# Nanobody variants against a PIN domain nuclease

The target was a PIN domain nuclease from a Gammaproteobacteria bacterium.

Target sequence: MKTVVIDTNALISFLTDRNPEQQDKIASLLQDAAELRITVLIHHHVLSEFVYVLDSIYEIPKTSINAMISDLAEMPGIEFISSLDVATLLSLWPESVADYGDAMIVSASLAVKGSVIATFDKNLRKSLSRLNLNTFKMS

Starting nanobody (VHH), numbered sequentially along the chain: QVQLVESGGGLVQAEGSLRLSCLVSGDVFVLIIMGWYRQAPGKQREFVARILLESFTKYADSVRGRFTISKDNSKKTLYLQMGSLQPEDTAVYYCRLAVREPYWGQGTQVTVSS

The predicted pose of the binder on its target:
């Protein structure tokens, strides 16, 4: 069974209508999790960025954001994680992974054997390739 | 294998109401993202409404305030409550389950007479 870590942009694309194609791909991933074919990990930092972006950028009411996260928390196959390996994080950021949030996600994935990252971000995918890390095939 | 079957269409006079249902069969426990689309004769299929997870709805501008999407996970059924119907709402209505490839129902005809 695959373990997949999603980044903030994937979560935003799922819970907004900004990109219907990306939304459908994440919905398929989450359907696989609900059927217990995969496990999806959501790092606490991803939630923090998600809340900030939806609240401050999209101006979505906090009660609606709470309901979104609550619905996710009830889904089979979704797990929230809070791992922090400062040494690994700082060894990645900023030299190997320029974005701090992305470096947090990579660090979290490295702490889970066999996990892969699902992302639409081309820069993150390039960073993963340079690090010889696999990405989850979304399609 | 997943199958979607729409029902509840028919002929209704303007300002009338209809409730469409979409029954989901197969190995699906959670209805993650589902929606309604419609296709009028000679037009492309267009978005009507979708529900994401349990509570997050979106509507096309043309139906906002008149249509309500909902679902019942225990019955594996998606609903579309259509009120204040107008002749422009005449179309075949399709249920869609959002996965890697789309699952569509066969459609149910809604005809609104003036």
């Amino acid at each position: 069974m695959k373990t997949v870590v999603i980044d903030t942009n994937a979560l935003i694309s799922f819970l907004t209508d900004r990109n219907p194609e990306q939304q459908d791909k994440i919905a398929s991933l989450l359907q696989d999790a609900a059927e217990l074919r995969i496990t999806v990990l959501i790092h606490h930092h991803v939630l923090s960025e998600f809340v900030y972006v939806l609240d401050s950028i999209y101006e979505i009411p906090k009660t609606s954001i709470n309901a979104m996260i609550s619905d996710l928390a009830e889904m089979p196959g979704i797990e929230f994680i809070s791992s922090l390996d400062v040494a690994t994080l700082l060894s990645l950021w900023p030299e190997s992974v320029a974005d701090y949030g992305d470096a947090m996600i990579v660090s979290a994935s490295l702490a889970v054997k066999g996990s892969v990252i699902a992302t639409f971000d081309k820069n993150l995918r390039k960073s993963l390739s340079r690090l010889n890390l696999n990405t989850f095939k979304m399609s | 294998q997943v199958q979607l079957v729409e029902s509840g269409g028919g002929l209704v006079q303007a300002e009338g109401s209809l409730r469409l249902s979409c029954l989901v069969s197969g190995d699906v426990f959670v209805l993650i993202i589902m929606g309604w689309y419609r296709q009028a004769p000679g037009k492309q299929r267009e978005f009507v409404a979708r529900i994401l997870l349990e509570s997050f709805t979106k509507y096309a501008d043309s139906v906002r305030g008149r249509f309500t999407i909902s679902k019942d996970n225990s019955k594996k059924t998606l609903y579309l409550q259509m009120g204040s119907l107008q002749p422009e709402d005449t179309a075949v209505y399709y249920c869609r389950l959002a996965v890697r490839e789309p699952y569509w129902g066969q459609g149910t005809q809604v005809t609104v007479s003036s």

All structures and binding effects described here were computed, and none was measured.

## CDR2 and the target surface around Phe14, Asp17 and Asp71

Trial 1 introduced Leu52→Pro/Glu54→Gly into CDR2, and the variant was predicted to bind more weakly than the starting design, which remained the baseline. Binder Leu52 had rested against target Phe14 and Leu15, while binder Glu54 had lain against target Asp71 and hydrogen-bonded to it through the backbone. The variant could not be placed reliably on the target. Proline restricts a backbone and glycine loosens it, so either might have disturbed the loop.

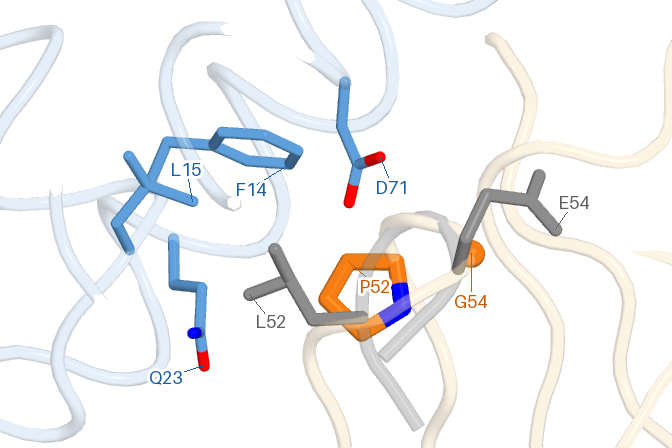
Leu52→Pro/Glu54→Gly near target Phe14, Leu15 and Asp71, with old side chains in gray, new ones in orange and target residues in blue. Only one of the repeated predictions is pictured each time, with dashes for its possible hydrogen bonds; the text follows the consensus of the predictions, so the two can differ.

With Arg50→Thr/Leu52→Tyr/Glu54→Val in place, the binder of trial 2 was modelled as binding more loosely, and the baseline was kept. Again no dependable binding arrangement emerged. Threonine could not reproduce the salt bridge from binder Arg50 to target Asp17, and tyrosine may have been too bulky beside target Phe14 and Leu15. The effects of the three changes could not be separated.

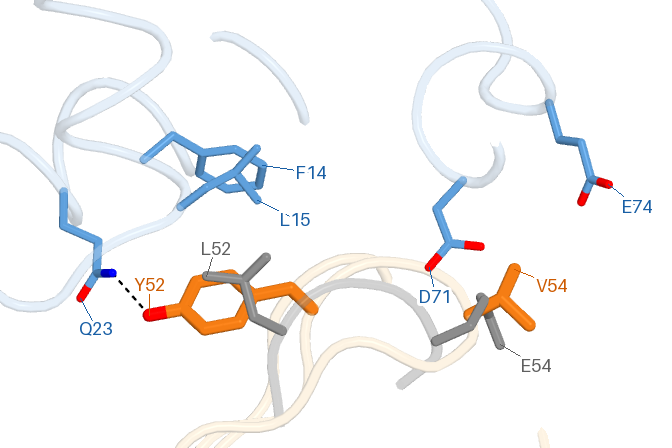
Leu52→Tyr/Glu54→Val near target Phe14, Leu15, Asp71 and Glu74.

As a result of Glu54→Asn in trial 3, predicted affinity was neither gained nor lost, and the change was not carried forward. The backbone hydrogen bond and packing with target Asp71 gave way to a glancing contact. Removing a negative charge beside an aspartate may have offset that loss.

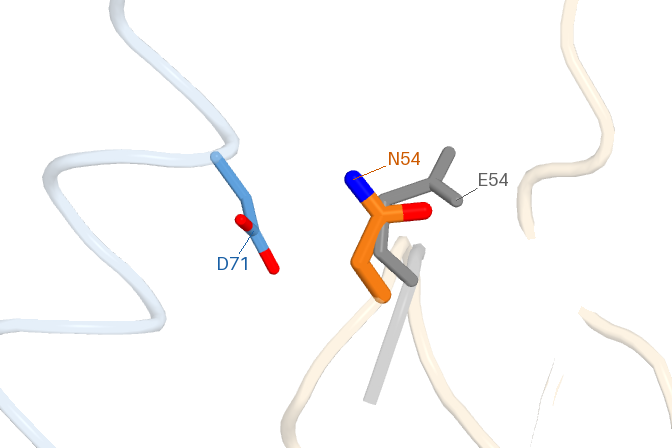
Glu54→Asn beside target Asp71.

In the Leu52→Ile variant of trial 4, the predicted interaction was strengthened, and this became the baseline. Isoleucine covered target Phe14 and Leu15 just as leucine had, so the visible differences lay with its neighbors. Binder Ser55 gained a backbone hydrogen bond to target Asp71, and binder Phe56 traded contact with target Ala67 for contact with Leu15. Isoleucine branches closer to the backbone, which may have seated the loop more favorably while keeping a hydrophobic side chain on the patch.

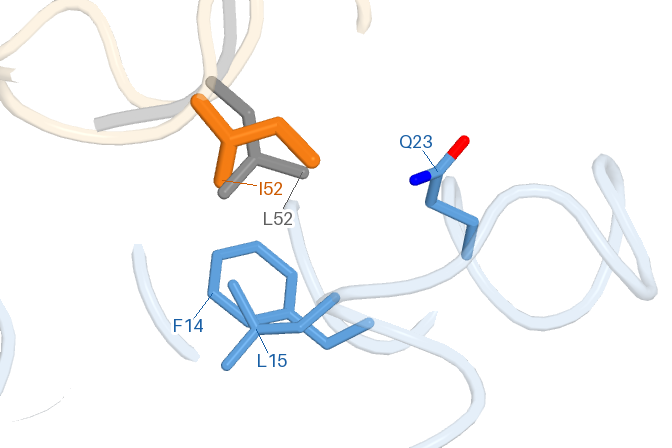
Leu52→Ile beside target Phe14, Leu15 and Gln23.

The Arg50→Tyr/Ser55→Arg/Lys58→Pro variant of trial 5 was expected to bind far more weakly than the baseline and was set aside. Binder Arg50 and Lys58 had both formed salt bridges with target Asp17, and binder Ser55 had hydrogen-bonded to target Asp71 through side chain and backbone. The variant had no credible placement. Stripping Asp17 of its positive partners was a plausible cause, as were the bulk at position 55 and the proline in the backbone.

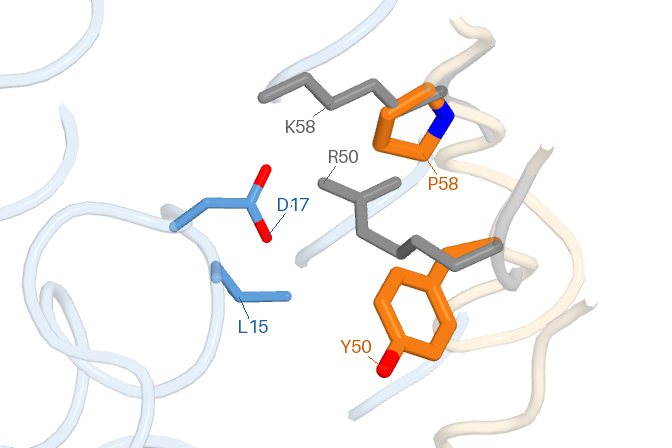
Arg50→Tyr/Lys58→Pro near target Leu15 and Asp17, with the variant laid onto the earlier design's pose.

## CDR1, CDR3 and the target helix from Gln23 to Glu35

Once Ile33→Leu was made in CDR1 in trial 6, the binder was predicted to hold the target more tightly, and the change joined Ile52 in the baseline. Isoleucine had packed against target Phe14, Gln23 and Ala27, whereas leucine kept only the Gln23 and Ala27 contacts. The contacts therefore did not explain the gain, although leucine's shape may have fitted the helix face with less strain.

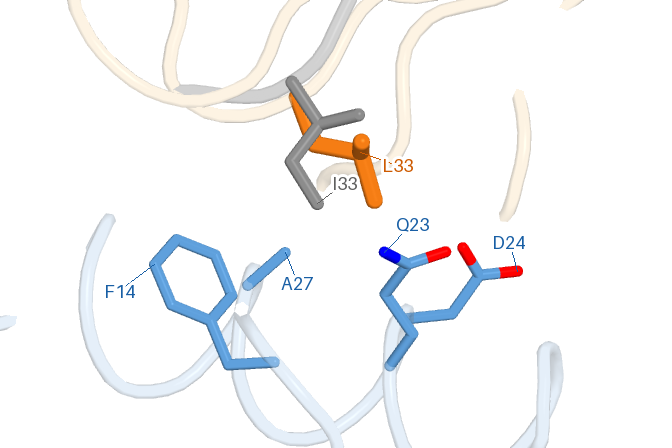
Ile33→Leu among target Phe14, Gln23, Asp24 and Ala27.

Trial 7 made Val99→Pro in CDR3, which cost predicted affinity and was not kept. Valine had leaned on target Gln31, but proline sat against target Ser28 instead. Binder Ala98 lost its packing on target Asp24, and binder Arg100 lost its backbone hydrogen bond to target Ser28. The proline ring probably limited how the loop could lie along the helix.

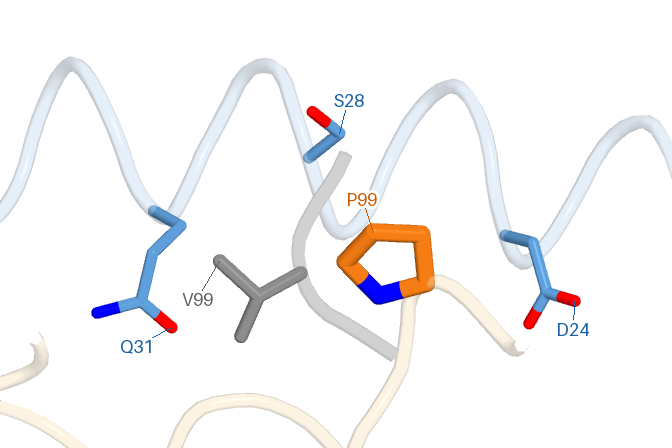
Val99→Pro near target Asp24, Ser28 and Gln31.

In the Phe29→Leu variant of trial 8, the modelled interaction was preserved, so the baseline stood. This CDR1 phenylalanine had only grazed target Gln31 and Glu35. Leucine packed against Glu35 and made a backbone hydrogen bond to it, and binder Asp27 gained a salt bridge with target Arg37. These additions at the edge of the interface brought no clear net benefit.

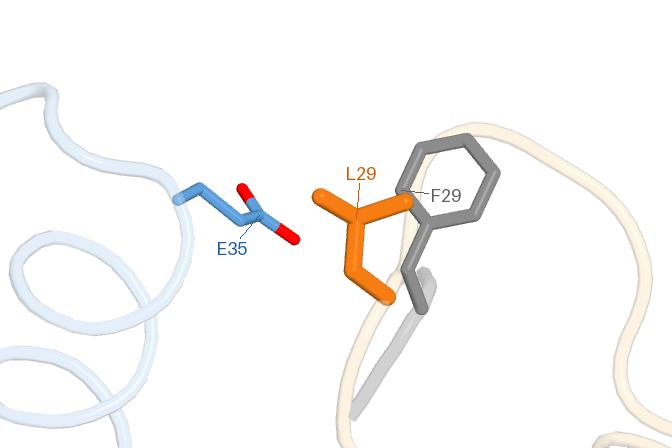
Phe29→Leu beside target Glu35.

The Leu33→Glu variant of trial 9 was predicted to bind much more weakly than the baseline and was dropped. Glutamate still packed on target Gln23 and Ala27, but brought a negative charge close to target Asp24. Binder Ile32 picked up contacts with target Gln31 and Ala34, while binder Ile52 left target Leu15 and binder Ala98 left target Asp24. Charge repulsion and the cost of taking a carboxylate out of water were likely reasons.

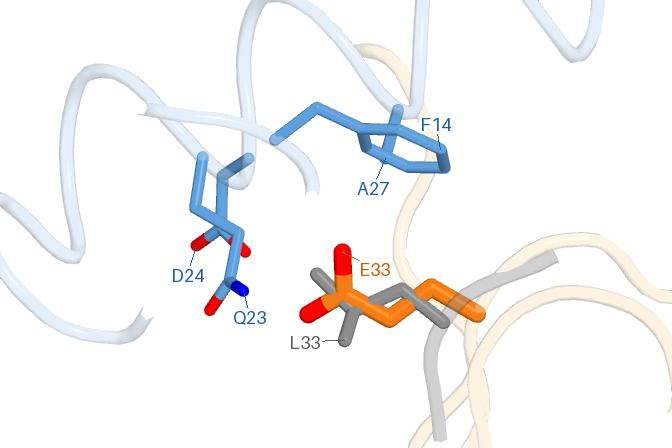
Leu33→Glu among target Phe14, Gln23, Asp24 and Ala27.

## The three loops along the target's helices

With Phe29→Leu/Glu54→Asn/Val99→Pro combined in trial 10, the binder was computed to bind far more loosely, and the baseline was unchanged. Binder Leu29 again engaged target Glu35, and binder Asn54 kept the backbone hydrogen bond to target Asp71. Binder Pro99 only skimmed target Asp24 and Ser28, and binder Ala98 again lost its packing on Asp24. Proline was the main suspect, since the other two changes had each been neutral alone.

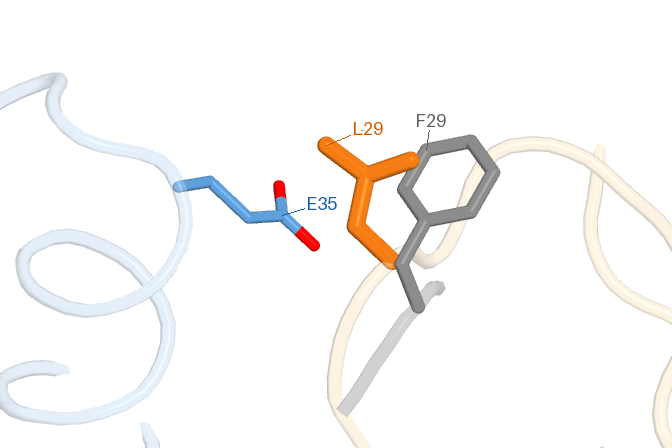
Phe29→Leu, one of this trial's changes, beside target Glu35.

As a result of Phe29→Leu/Val99→Pro in trial 11, a large amount of predicted affinity was lost, and the pair was not retained. Binder Leu29 met target Glu35 as before. This time proline kept the packing on target Gln31 and formed a backbone hydrogen bond with target Ser28, but binder Arg100 lost its own bond to Ser28 and binder Ala98 came off target Asp24. Asn54 was thus not needed for a large drop. The contacts did not show why the pair fared worse than proline alone.

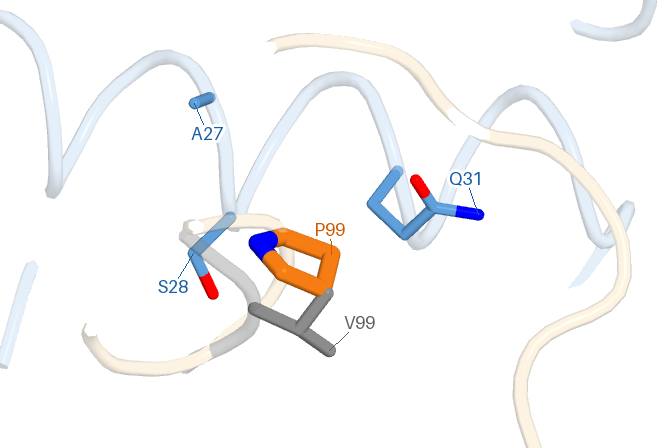
Val99→Pro near target Ala27, Ser28 and Gln31.

In the Glu54→Asp/Ala98→Gly variant of trial 12, the predicted interaction was strengthened, and both changes entered the baseline. The contacts offered no explanation. Binder Asp54 kept the backbone hydrogen bond to target Asp71 but placed its charge near both Asp71 and Glu74. Binder Gly98 merely brushed target Asp24 and Ala27, and binder Val99 lost its packing on target Gln31. Glycine may have let CDR3 relax, but neither change was tested alone. The result also suggested that losing the Ala98 contact was not enough to explain the proline outcomes.

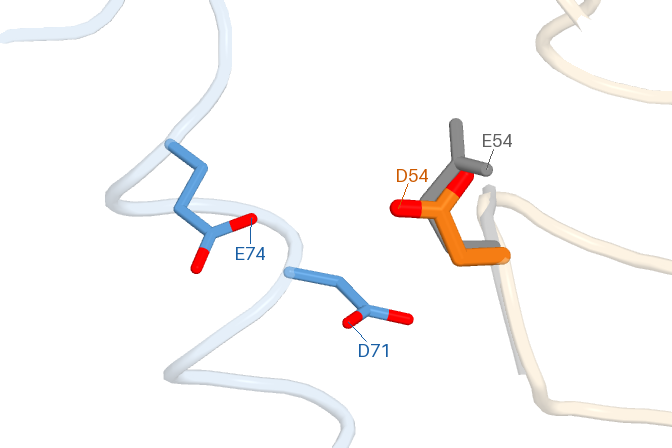
Glu54→Asp beside target Asp71 and Glu74.

The Phe29→Leu/Asp54→Asn/Val99→Ser variant of trial 13 was expected to bind more strongly than the baseline, and replaced it. Binder Leu29 added a backbone hydrogen bond to the packing that phenylalanine now had with target Glu35. Binder Asn54 retained its bond to target Asp71 without the like charge near Asp71 and Glu74. Binder Ser99 made only faint contact where valine had packed on target Ser28, and binder Arg100 gained packing on target Lys25. Relief of repulsion may have helped, though no single change could be credited.

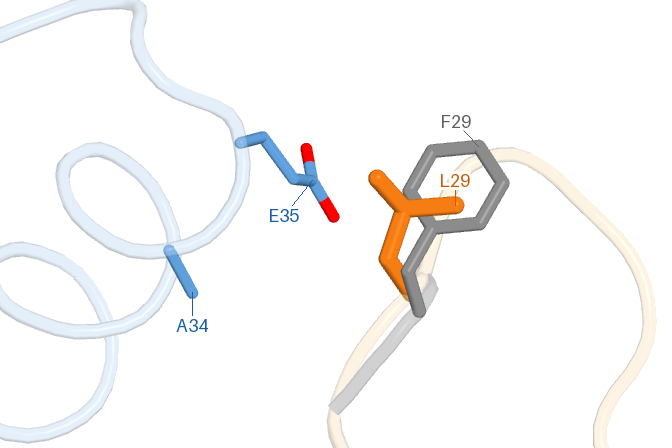
Phe29→Leu near target Ala34 and Glu35.

Once Ser55→Leu/Arg100→Asn was introduced in trial 14, the binder was modelled as binding much more loosely, and the baseline was retained. Leucine lost the hydrogen bonds that binder Ser55 had made to target Asp71. Binder Arg100 had reached target Lys25, Ser28 and Ser139 and formed a salt bridge with target Asp32, whereas the shorter, neutral asparagine only packed and hydrogen-bonded with Asp32. The whole binder shifted, with its Leu29 moving from target Glu35 to Leu36 and Pro76, and its Leu33 leaving target Gln23. Weakening anchors in two loops at once probably allowed the slide.

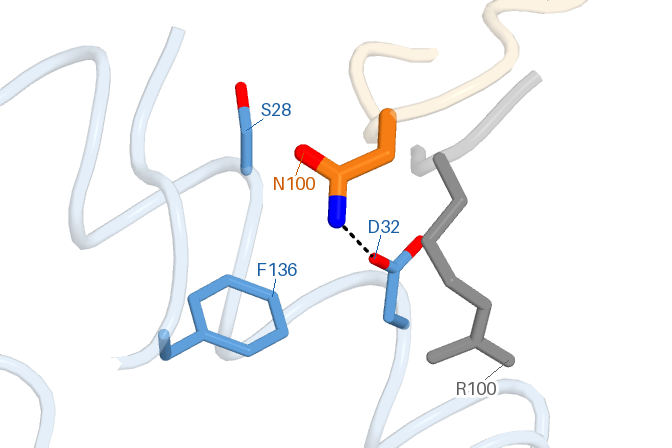
Arg100→Asn near target Ser28, Asp32 and Phe136, with the old binder laid onto the new pose.

## CDR1 and the hydrophobic side of CDR2

With Val28→Ile in trial 15, predicted affinity was neither gained nor lost, and the baseline kept valine. This CDR1 residue had been in only marginal contact with target Gln31 and Glu35. The larger isoleucine packed on Gln31, but binder Arg100 lost its packing on target Lys25, an apparently even exchange.

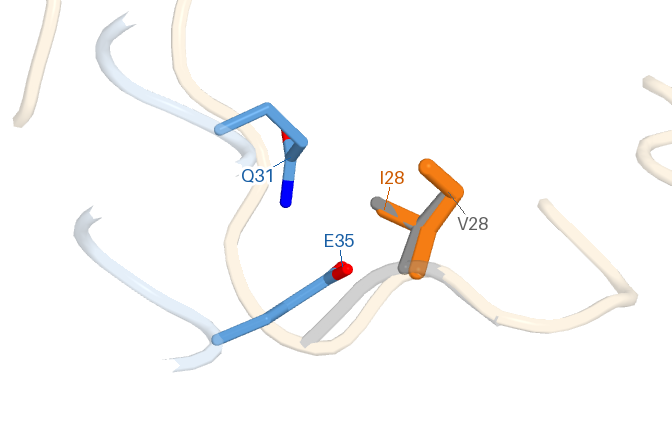
Val28→Ile near target Gln31 and Glu35.

In trial 16, Leu33→Glu was applied to the newer baseline, where it greatly weakened the predicted interaction and was discarded. Glutamate again sat near the like charge of target Asp24, keeping contact with target Ala27 but not Gln23. Binder Leu29 and Val30 slid from target Glu35 and Ala34 toward Leu36 and Pro76. The surrounding rearrangements differed from those in trial 9, which pointed to the shared, misplaced charge as the likely cause.

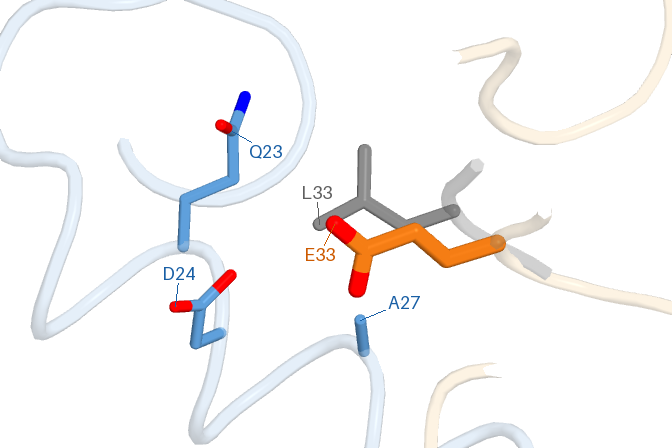
Leu33→Glu among target Gln23, Asp24 and Ala27.

The Ile52→Leu variant of trial 17 was predicted to bind more weakly than the baseline, so isoleucine stayed. Leucine still covered target Phe14 and Leu15, but binder Asn54 and Ser55 lost their hydrogen bonds to target Asp71, against which binder Phe56 now packed. Together with trial 4, this suggested that position 52 helped set how the rest of CDR2 met Asp71.

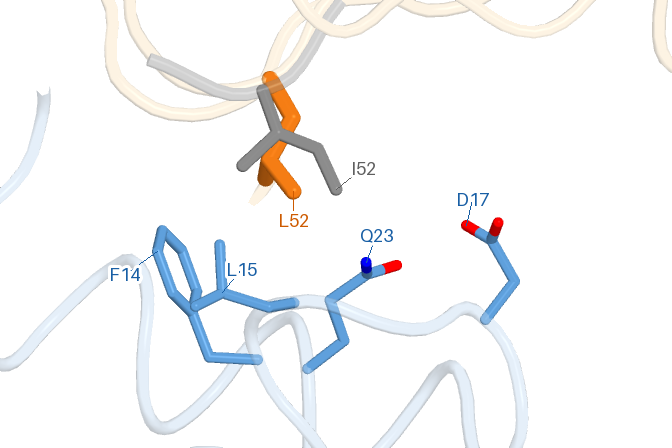
Ile52→Leu near target Phe14, Leu15, Asp17 and Gln23.

With Asp27→Asn/Ile52→Leu/Phe56→Tyr in trial 18, the binder was expected to bind about as before, and the baseline was not replaced. Binder position 27 stayed at the fringe of target Glu35, and Leu52 covered target Phe14 and Leu15. Binder Tyr56 kept phenylalanine's contact with target Met68 but not Leu15, and binder Lys58 gained packing on target Asp17. The hydrogen bonds to target Asp71 survived this time, so leucine's cost seemed to depend on context. Either companion change could have compensated.

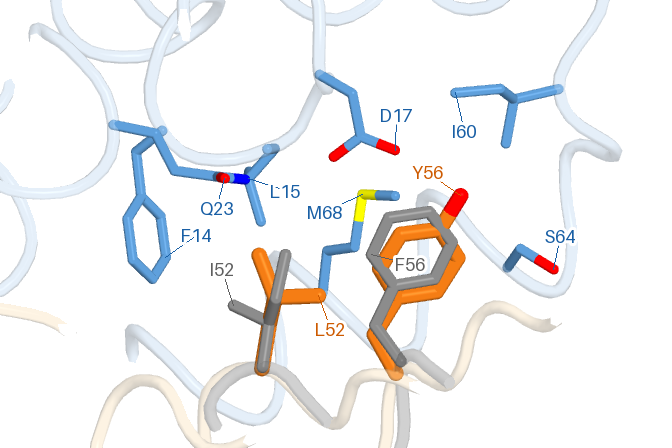
Phe56→Tyr/Ile52→Leu near target Phe14, Leu15, Asp17 and Met68.

## The resulting interface

The best design overall came from trial 13 and differed from the start by Phe29→Leu/Ile33→Leu/Leu52→Ile/Glu54→Asn/Ala98→Gly/Val99→Ser. It was predicted to bind far more strongly than the starting nanobody, with a confidently modelled interface.

Final sequence: QVQLVESGGGLVQAEGSLRLSCLVSGDVLVLILMGWYRQAPGKQREFVARIILNSFTKYADSVRGRFTISKDNSKKTLYLQMGSLQPEDTAVYYCRLGSREPYWGQGTQVTVSS

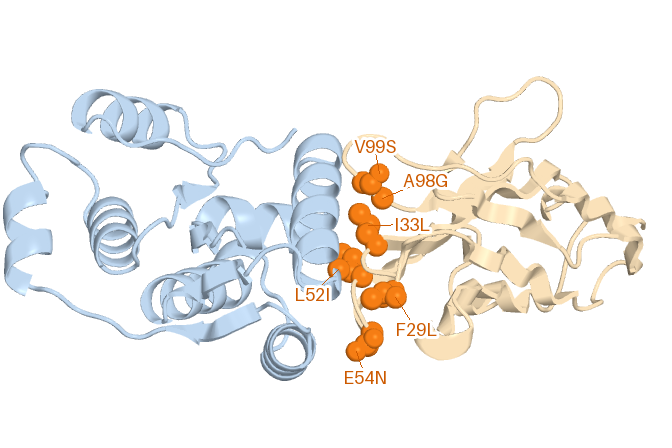
The final complex, with the target in pale blue, the binder in pale orange and the side chains that differ from the start as orange spheres.

## What the predictions favored at this target

The predictions favored a hydrophobic center ringed by partners for the target's aspartates. Binder Ile32, Ile52, Leu53 and Phe56 together covered the patch formed by target Phe14, Leu15, Met68, Leu72 and Met75, although positions 32 and 53 were never varied. In single changes, isoleucine was preferred to leucine at binder position 52, while the reverse held at position 33, against target Gln23 and Ala27.

Around that center, the favored design paired binder Arg50, Arg96 and Arg100 with target Asp17, Asp24 and Asp32 respectively, and used the small hydroxyl side chain of binder Ser55 to hydrogen-bond with target Asp71. Support for these roles came from modelled contacts and combined changes, with Arg96 untested. Binder position 54 accepted glutamate, aspartate or asparagine, each able to make a backbone hydrogen bond to Asp71. The CDR1 edge at positions 28 and 29 tolerated hydrophobic swaps, and CDR3 accommodated small residues at 98 and 99.

The predictions most clearly disfavored a negative charge at binder position 33 and proline at 99. They also argued against combinations that put proline or tyrosine at 52, replaced Ser55 with a bulky residue, or removed the positive partners of target Asp17 or Asp32.